# Mutating a minibinder against a bacterial cupin type-2 domain-containing protein

Target, a bacterial cupin type-2 domain-containing protein: MSNLFTNLPNDLSNEVFTDLVTSHSVRIERIVSSGQSSPESGWYDQDENEWVLVLEGFGTIIFEDGTEKTLCKGDYLTIPAHQKHKVSKTDPDNLTIWLAVFY

Starting binder: QFFLNPEGFVFDGFDEDDEDDLEKMIAMYIDQLDNGNYNDGVRERLMDQLIYYIERLIELQEAQQ

Predicted complex (target, then binder):
């Protein structure tokens, strides 16, 4: 049985990334954050498009051009391949659960 | 294409026990959510369908292990 809200990690000292689906054409991850953000230096830059949804909490994604997008529960966006981005903030008081589809 | 009525849409020959078909369905719903101009109720139903197919794909991969 699959449920995106169960079997959450016990140790949240760092963000926890769980591969839910791995295939040659699609990868699906669940990310659980507890106030963490991406490292201050560096950017994520990947070959896949990434469709990301916030299931709980909130998070802010920043792009290399300075654009910021804050996503709350039910919000989503697609990050095209090679668009540099990182997470600048997640909810410091509650868990943030992300679902990411790389394709 | 994704310009048909999105509620309950499946493509011809869709097999929900086929991993490749589930992946195509997931991609189709993502495209509708990104490019469609729907009211909140329709968007919520599209999201529910997408989540359903993602969960179905997770189940299918788990059953193959």
């Amino acid at each position: 049985m699959s449920n995106l809200f169960t079997n959450l990690p016990n140790d949240l000292s760092n963000e926890v990334f769980t591969d839910l689906v791995t295939s040659h054409s699609v990868r699906i991850e669940r990310i659980v954050s507890s106030g963490q953000s991406s490292p201050e230096s560096g950017w994520y830059d990947q070959d896949e498009n990434e469709w990301v949804l916030v299931l709980e909490g909130f998070g802010t994604i920043i792009f290399e051009d300075g654009t910021e997008k804050t996503l709350c529960k039910g919000d989503y966006l697609t990050i095209p391949a090679h668009q540099k981005h990182k997470v600048s903030k997640t909810d410091p008081d509650n868990l943030t659960i992300w679902l990411a589809v790389f394709y | 294409q994704f310009f048909l009525n999105p509620e309950g849409f499946v493509f011809d020959g869709f097999d929900e026990d086929d991993e490749d078909d589930l992946e195509k369905m997931i991609a189709m719903y993502i495209d509708q959510l990104d490019n469609g101009n729907y009211n909140d109720g329709v968007r919520e139903r599209l999201m529910d369908q997408l989540i359903y197919y993602i969960e179905r794909l997770i189940e299918l991969q788990e059953a193959q292990q």

All structures and binding changes described here were predicted by computer, and none was measured.

## Trial 1

I26V+R43A shortened two binder side chains. Ile26 had grazed target Ile28 and Val101, and Arg43 had grazed target Tyr76. With both in place, the modelled binder appeared to underperform the reference, which was the starting design. Val26 brushed only Val101 and Ala43 made no lasting contact, so even these light touches may have been useful.

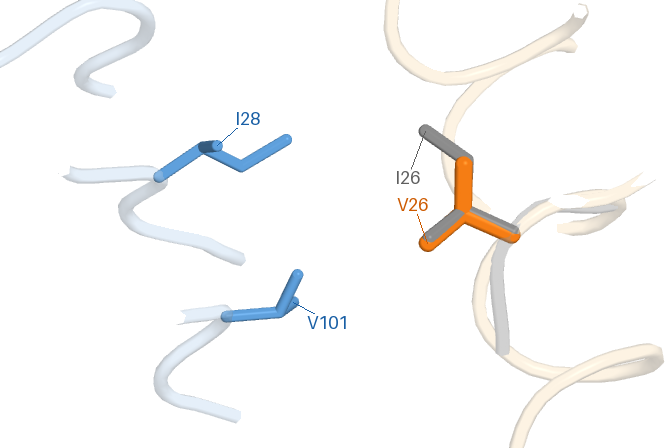
I26V near target Ile28 and Val101, with the old side chain gray, the new one orange and target residues blue. Each close-up shows one of several predicted models, with close polar atoms joined by dashes; the discussion ignores those that don't recur across predictions.

## Trial 2

D34M+I54Y replaced the binder's Asp34, which hydrogen-bonded to target Thr78, and Ile54, which rested against target Ile28. Binding was expected to decrease sharply relative to the reference. The variant could not be placed reliably on the target. Methionine cannot reproduce aspartate's hydrogen bond, and tyrosine may have been too bulky.

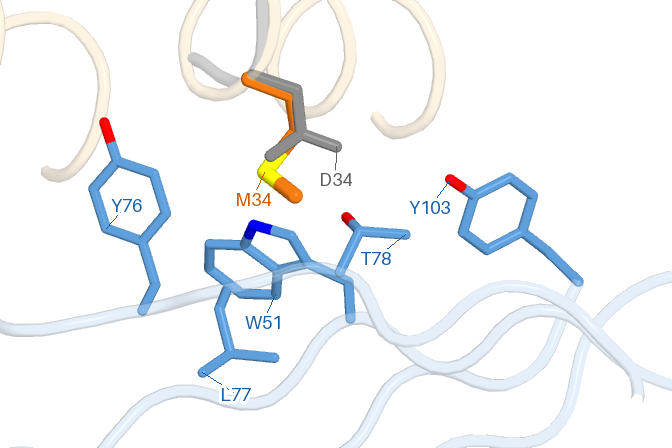
D34M laid onto the reference pose, near target Trp51, Tyr76, Thr78 and Tyr103.

## Trial 3

L50M+I54L altered two residues on the binder's second helix, where Leu50 lay against target Trp51 and Ile54 against target Ile28. Predicted binding fell steeply, and no dependable pose emerged. Both replacements were hydrophobic, which suggested that shape mattered at one or both positions.

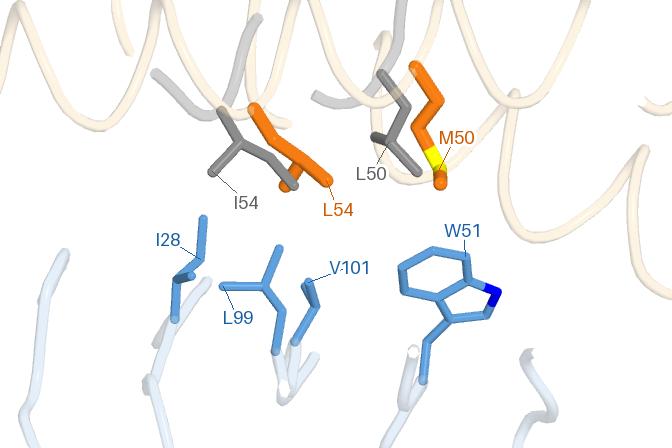
L50M+I54L near target Ile28, Trp51, Leu99 and Val101.

## Trial 4

E55D+Q61E changed the binder's Glu55, which skimmed target Ser2, Asn3 and Leu4, and Gln61, which packed against target Val21 and hydrogen-bonded to the backbone of Thr22. With this pair included, the binder was predicted to underperform the reference. The shorter Asp55 brushed only Ser2, while Glu61 kept Val21 but lost the hydrogen bond. Either loss could have contributed.

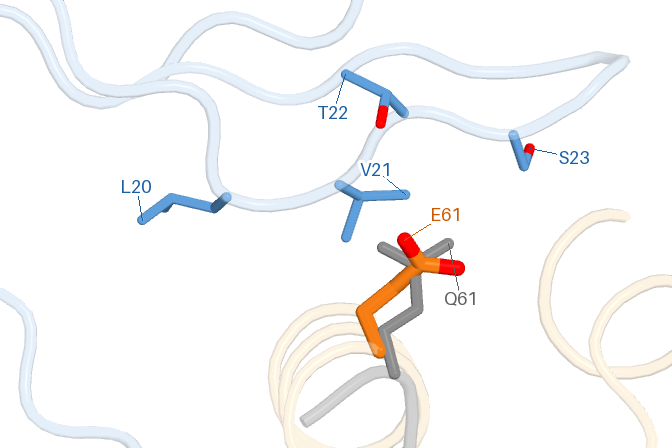
Q61E beside target Val21 and Thr22.

## Trial 5

D34Q+Q61E changed the binder residues that hydrogen-bonded to target Thr78 and Thr22. The binder's predicted hold on the target loosened. Its placement was too uncertain for contacts to explain why.

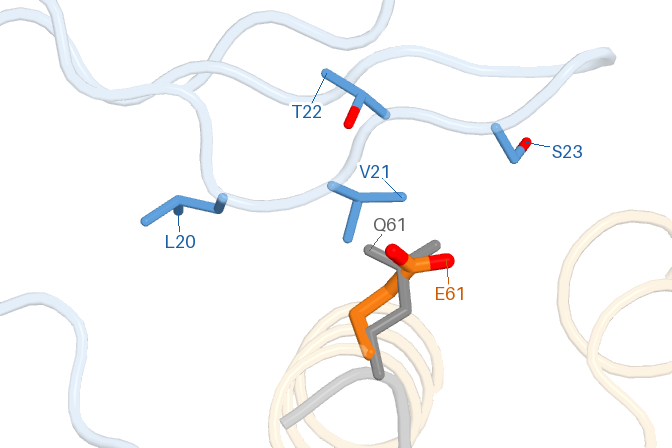
Q61E with target Leu20, Val21, Thr22 and Ser23.

## Trial 6

E59I+E62L made two binder glutamates hydrophobic. Both had lightly touched target Ser2, and Glu59 also Met1. The variant was predicted to bind less avidly than the reference. No trustworthy pose was found, leaving the cause unclear.

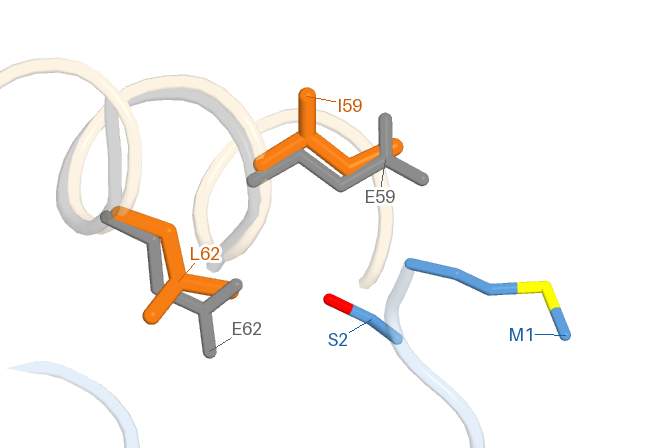
E59I+E62L laid onto the reference pose, near target Met1 and Ser2.

## Trial 7

F2N+K24R+D34Q changed the binder's Phe2 and Lys24, neither in steady contact with the target, and Asp34, the partner of target Thr78. In the model, the binder appeared to underperform the reference. Asn2 and Arg24 stayed off the interface, while Gln34 packed against Thr78 and hydrogen-bonded to both it and target Tyr103. These richer contacts did not explain the decline.

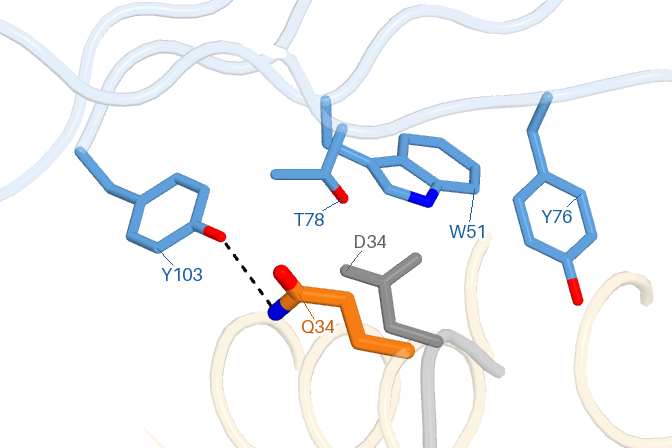
D34Q near target Thr78 and Tyr103.

## Trial 8

I30V+Q61L replaced the binder's Ile30, which nestled against target Trp51, Val101 and Tyr103, and Gln61, which met target Val21 and Thr22. Binding was expected to drop far below that of the reference. The pose was unreliable, but valine may have underfilled the hydrophobic patch, and a leucine side chain cannot hydrogen-bond to Thr22.

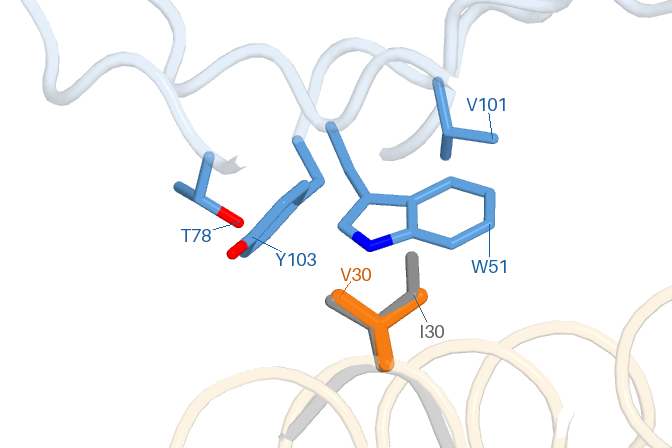
I30V laid onto the reference pose, near target Trp51, Val101 and Tyr103.

## Trial 9

I30E+M47I+I51P changed three helical binder residues. Ile30 sat on target Trp51, Val101 and Tyr103, Met47 on target Trp51, Leu53 and Tyr76, and Ile51 grazed target Leu4, Leu53 and Leu99. Computed binding fell heavily, with no credible pose. A charge on a hydrophobic patch and a proline within a helix were both plausible causes.

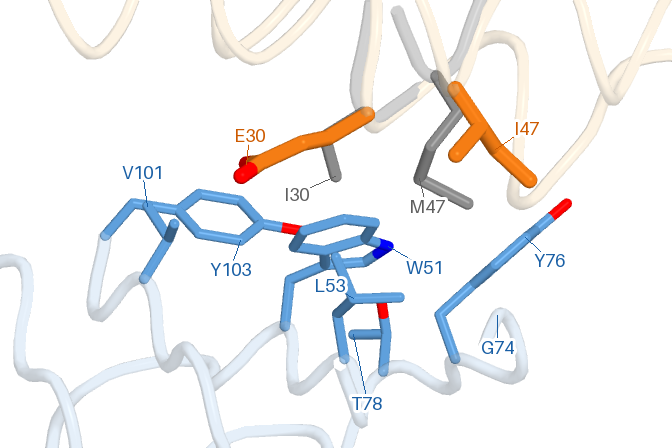
I30E+M47I laid onto the reference pose, near target Trp51, Leu53, Tyr76, Val101 and Tyr103.

## Trial 10

A27L+Q61E changed the binder's Ala27, which had no steady target contact, and Gln61, which met target Val21 and the Thr22 backbone. With this pair included, the binder was predicted to outbind the reference by a wide margin, and it became the new reference.

Leu27 reached target Val26 and Tyr103, while Glu61 preserved both of glutamine's contacts. The added hydrophobic packing seemed the likelier explanation, since Q61E had appeared in two weaker variants, but neither mutation was tested alone.

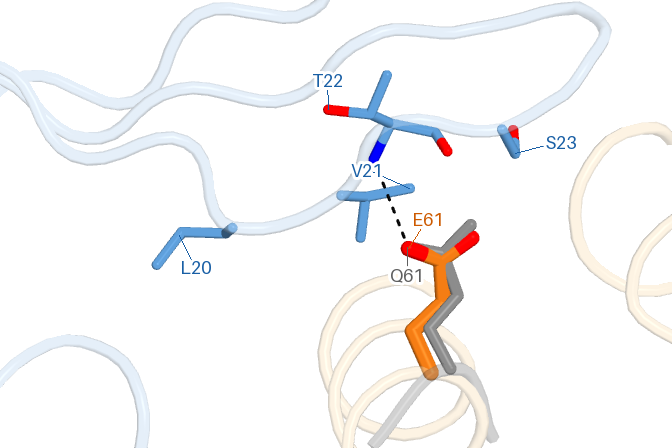
Q61E next to target Val21 and Thr22.

## Trial 11

E23Q+I58V changed the binder's Glu23, which hydrogen-bonded to target Ser23 and Ser25 and lay against Ser25 and Val26, and Ile58, which lay against target Leu20 and Val21. The modelled hold on the target loosened. Gln23 kept its contacts and added packing on Ser23 and a bond to the Ser25 backbone, while Val58 lost Val21. That loss, or weaker hydrogen bonds from an uncharged amide, may have been responsible.

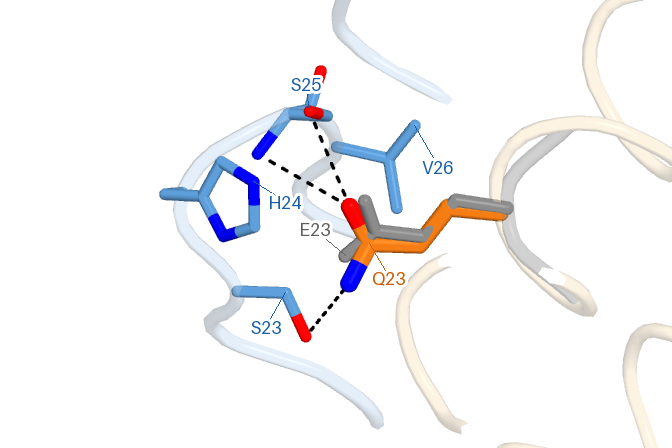
E23Q beside target Ser23, Ser25 and Val26.

## Trial 12

L33Q+I51N put amides in place of two binder residues. Leu33 had packed against target Tyr76 and bonded to it through the backbone, and Ile51 had rested on target Met1 and Leu4. The variant was predicted to bind far less avidly than the reference.

Gln33 still lay against Tyr76 and hydrogen-bonded to target Trp51, but the backbone bond was gone. Asn51 only skimmed target Trp51 and Leu53. Polar groups probably suited this hydrophobic surface poorly.

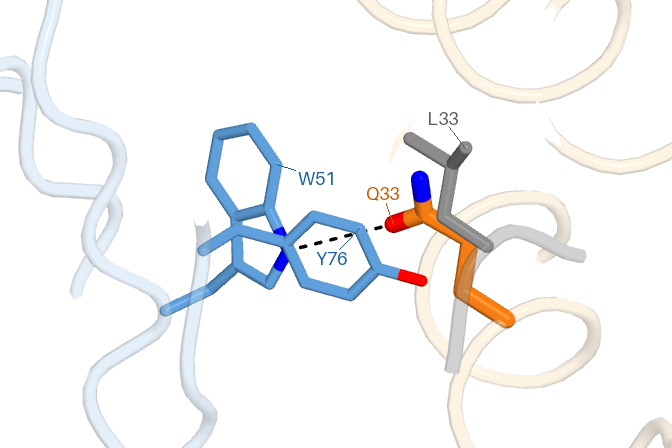
L33Q near target Trp51 and Tyr76.

## Trial 13

I30L+E61I replaced the binder's Ile30, on target Trp51, Val101 and Tyr103, and Glu61, on target Val21 and Thr22. The modelled binder appeared to fall far short of the reference. Leu30 kept all three partners, but Ile61 lost the hydrogen bond and scarcely reached Val21. This suggested a preference for a long polar residue at 61, although leucine may also have fitted less well at 30.

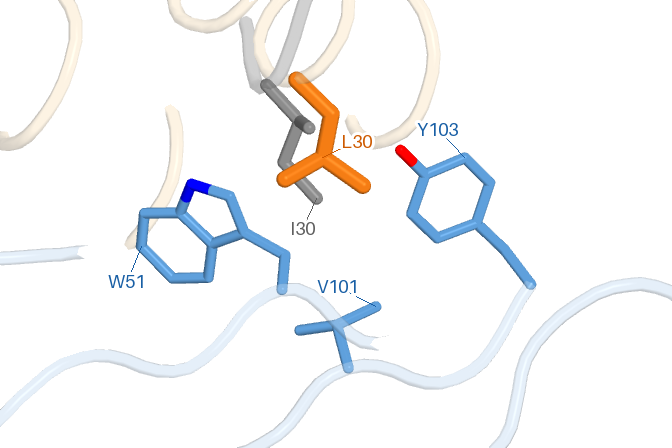
I30L against target Trp51, Val101 and Tyr103.

## Trial 14

M47L+I51L changed the binder's Met47, which lay across target Trp51, Leu53 and Tyr76, and Ile51, which met target Met1 and Leu4. Binding was expected to increase relative to the reference, and both mutations were carried forward. Leu47 kept methionine's partners, while Leu51 instead packed against target Leu53. The pair may have fitted this hydrophobic strand more snugly, and leucine also favors a helix more than isoleucine does.

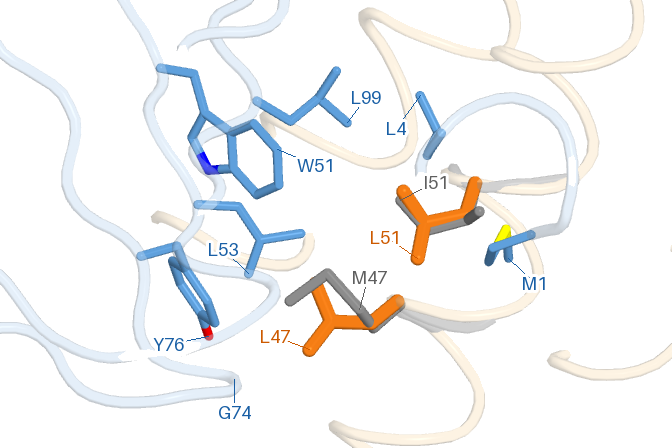
M47L+I51L near target Met1, Leu4, Trp51, Leu53 and Tyr76.

## Trial 15

F3H+I58V+E59F changed the binder's Phe3, which had no lasting target contact, Ile58, now resting on target Leu20, and Glu59, which brushed target Asn3. Predicted binding rose, and this variant became the reference.

His3 stayed off the interface, Phe59 only grazed Asn3, and Val58 packed against both Asn3 and Leu20. The binder's unchanged Glu55 gained a hydrogen bond to target Ser2 and a backbone bond to Asn3. Closer engagement of the target's N-terminus may explain the gain, but I58V had also been part of a weaker variant in trial 11, and no single mutation could be credited.

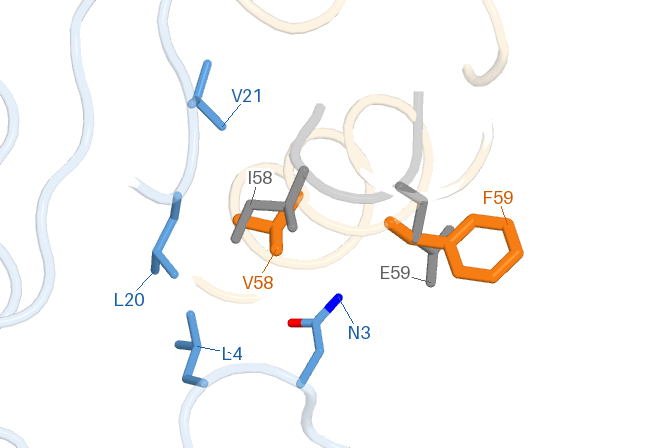
I58V+E59F near target Asn3, Leu4, Leu20 and Val21.

## Trial 16

E55A+F59L changed the binder's Glu55, which bonded to target Ser2 and Asn3 and packed along Ser2, Asn3 and Leu4, and Phe59, which grazed Asn3. With both included, the binder was expected to underperform the reference. Ala55 and Leu59 settled against target Met1, and the binder's Val58 lost Asn3. The new packing probably did not make up for the missing hydrogen bonds.

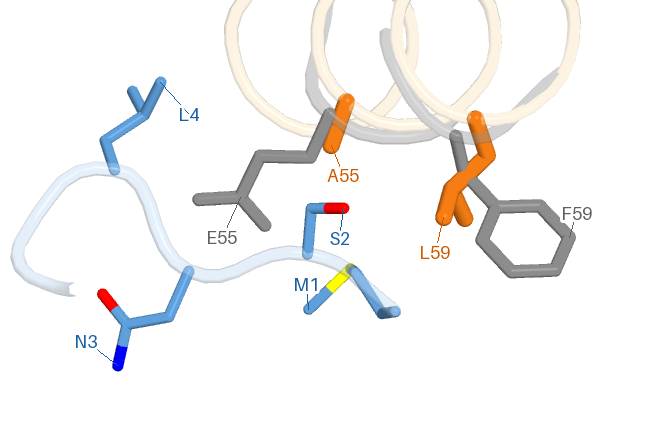
E55A+F59L beside target Met1, Ser2, Asn3 and Leu4.

## Trial 17

L27P+V58F replaced the binder's Leu27, on target Val26 and Tyr103, and Val58, on target Asn3 and Leu20. The computed hold on the target loosened. Both new residues kept those partners, but the binder's Glu55 lost its backbone bond to Asn3. Proline may have strained the first helix, or phenylalanine may have crowded the target's N-terminus.

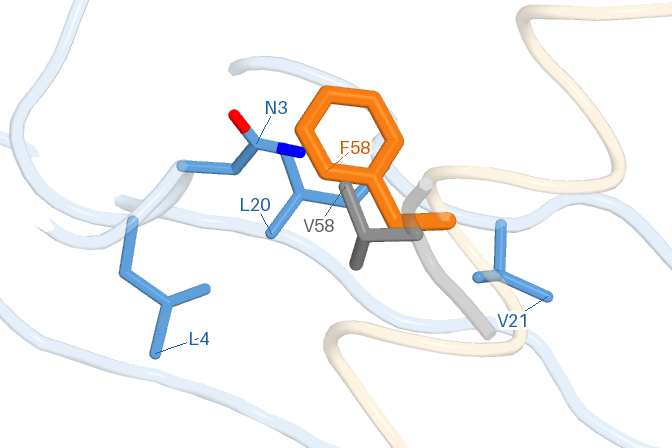
V58F near target Asn3, Leu4, Leu20 and Val21.

## Trial 18

L27Q+E55H changed the binder's Leu27, on target Val26 and Tyr103, and Glu55, which engaged target Ser2, Asn3 and Leu4. The variant was predicted to bind much less avidly than the reference. Gln27 kept both partners but offered them a more polar surface. His55 lost the hydrogen bonds and merely brushed Ser2 and Leu4, and the binder's Val58 lost Asn3. Both mutations may have contributed.

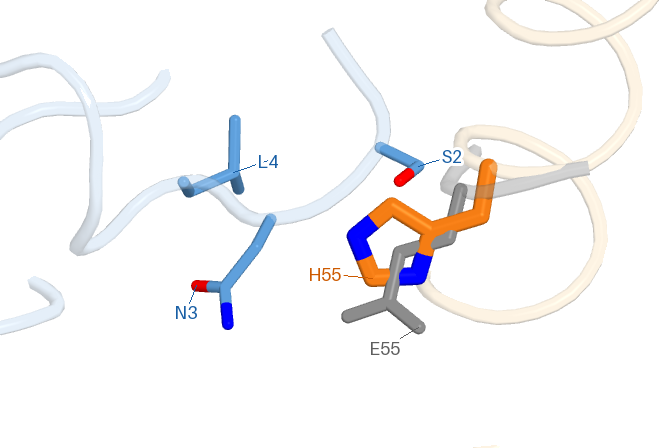
E55H beside target Ser2, Asn3 and Leu4.

## The best design

The best design came from trial 15 and carried F3H+A27L+M47L+I51L+I58V+E59F+Q61E. It was predicted to bind far better than the starting design, with a confidently modelled interface.

Final binder: QFHLNPEGFVFDGFDEDDEDDLEKMILMYIDQLDNGNYNDGVRERLLDQLLYYIERLVFLEEAQQ

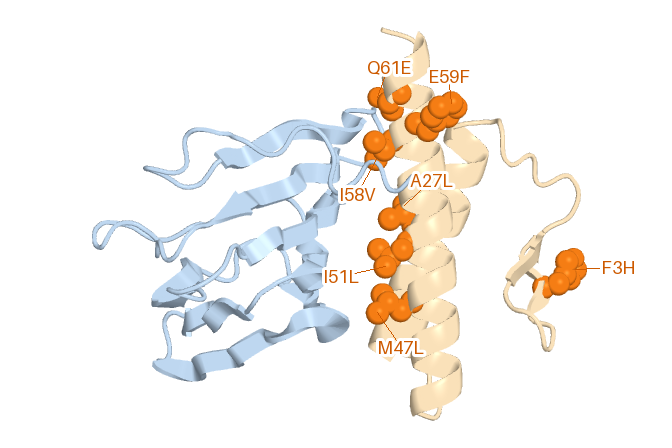
The whole final complex, with the target pale blue, the binder pale orange and side chains that differ from the start shown as orange spheres.

## What this target wants from a binder

The predictions favored two helices presenting aliphatic side chains to the target's hydrophobic strands. On the binder's first helix, Leu27 covered target Val26 and Tyr103, Ile30 met Trp51, Val101 and Tyr103, and Leu33 met Tyr76. On the second, Leu47, Leu50 and Leu51 covered target Trp51 and Leu53, Ile54 met Ile28 and Leu99, Leu57 met Val21, and Val58 met Asn3 and Leu20.

Around this core, the predictions favored acidic binder residues. Glu23 bonded to target Ser23 and Ser25, Asp34 to Thr78, and Glu55 to Ser2 and Asn3. Glu61 packed against target Val21, although its bond to Thr22 was absent from the final model.

The predictions argued against polar residues at binder positions 27, 30, 33 and 51, prolines in the helices, hydrophobic residues at 34 and 61, and replacing Glu55. Even conservative swaps at 30, 50 and 54 appeared only in much weaker variants. Because every trial combined mutations, these preferences remain inferences, and extra contacts alone did not guarantee better predicted binding.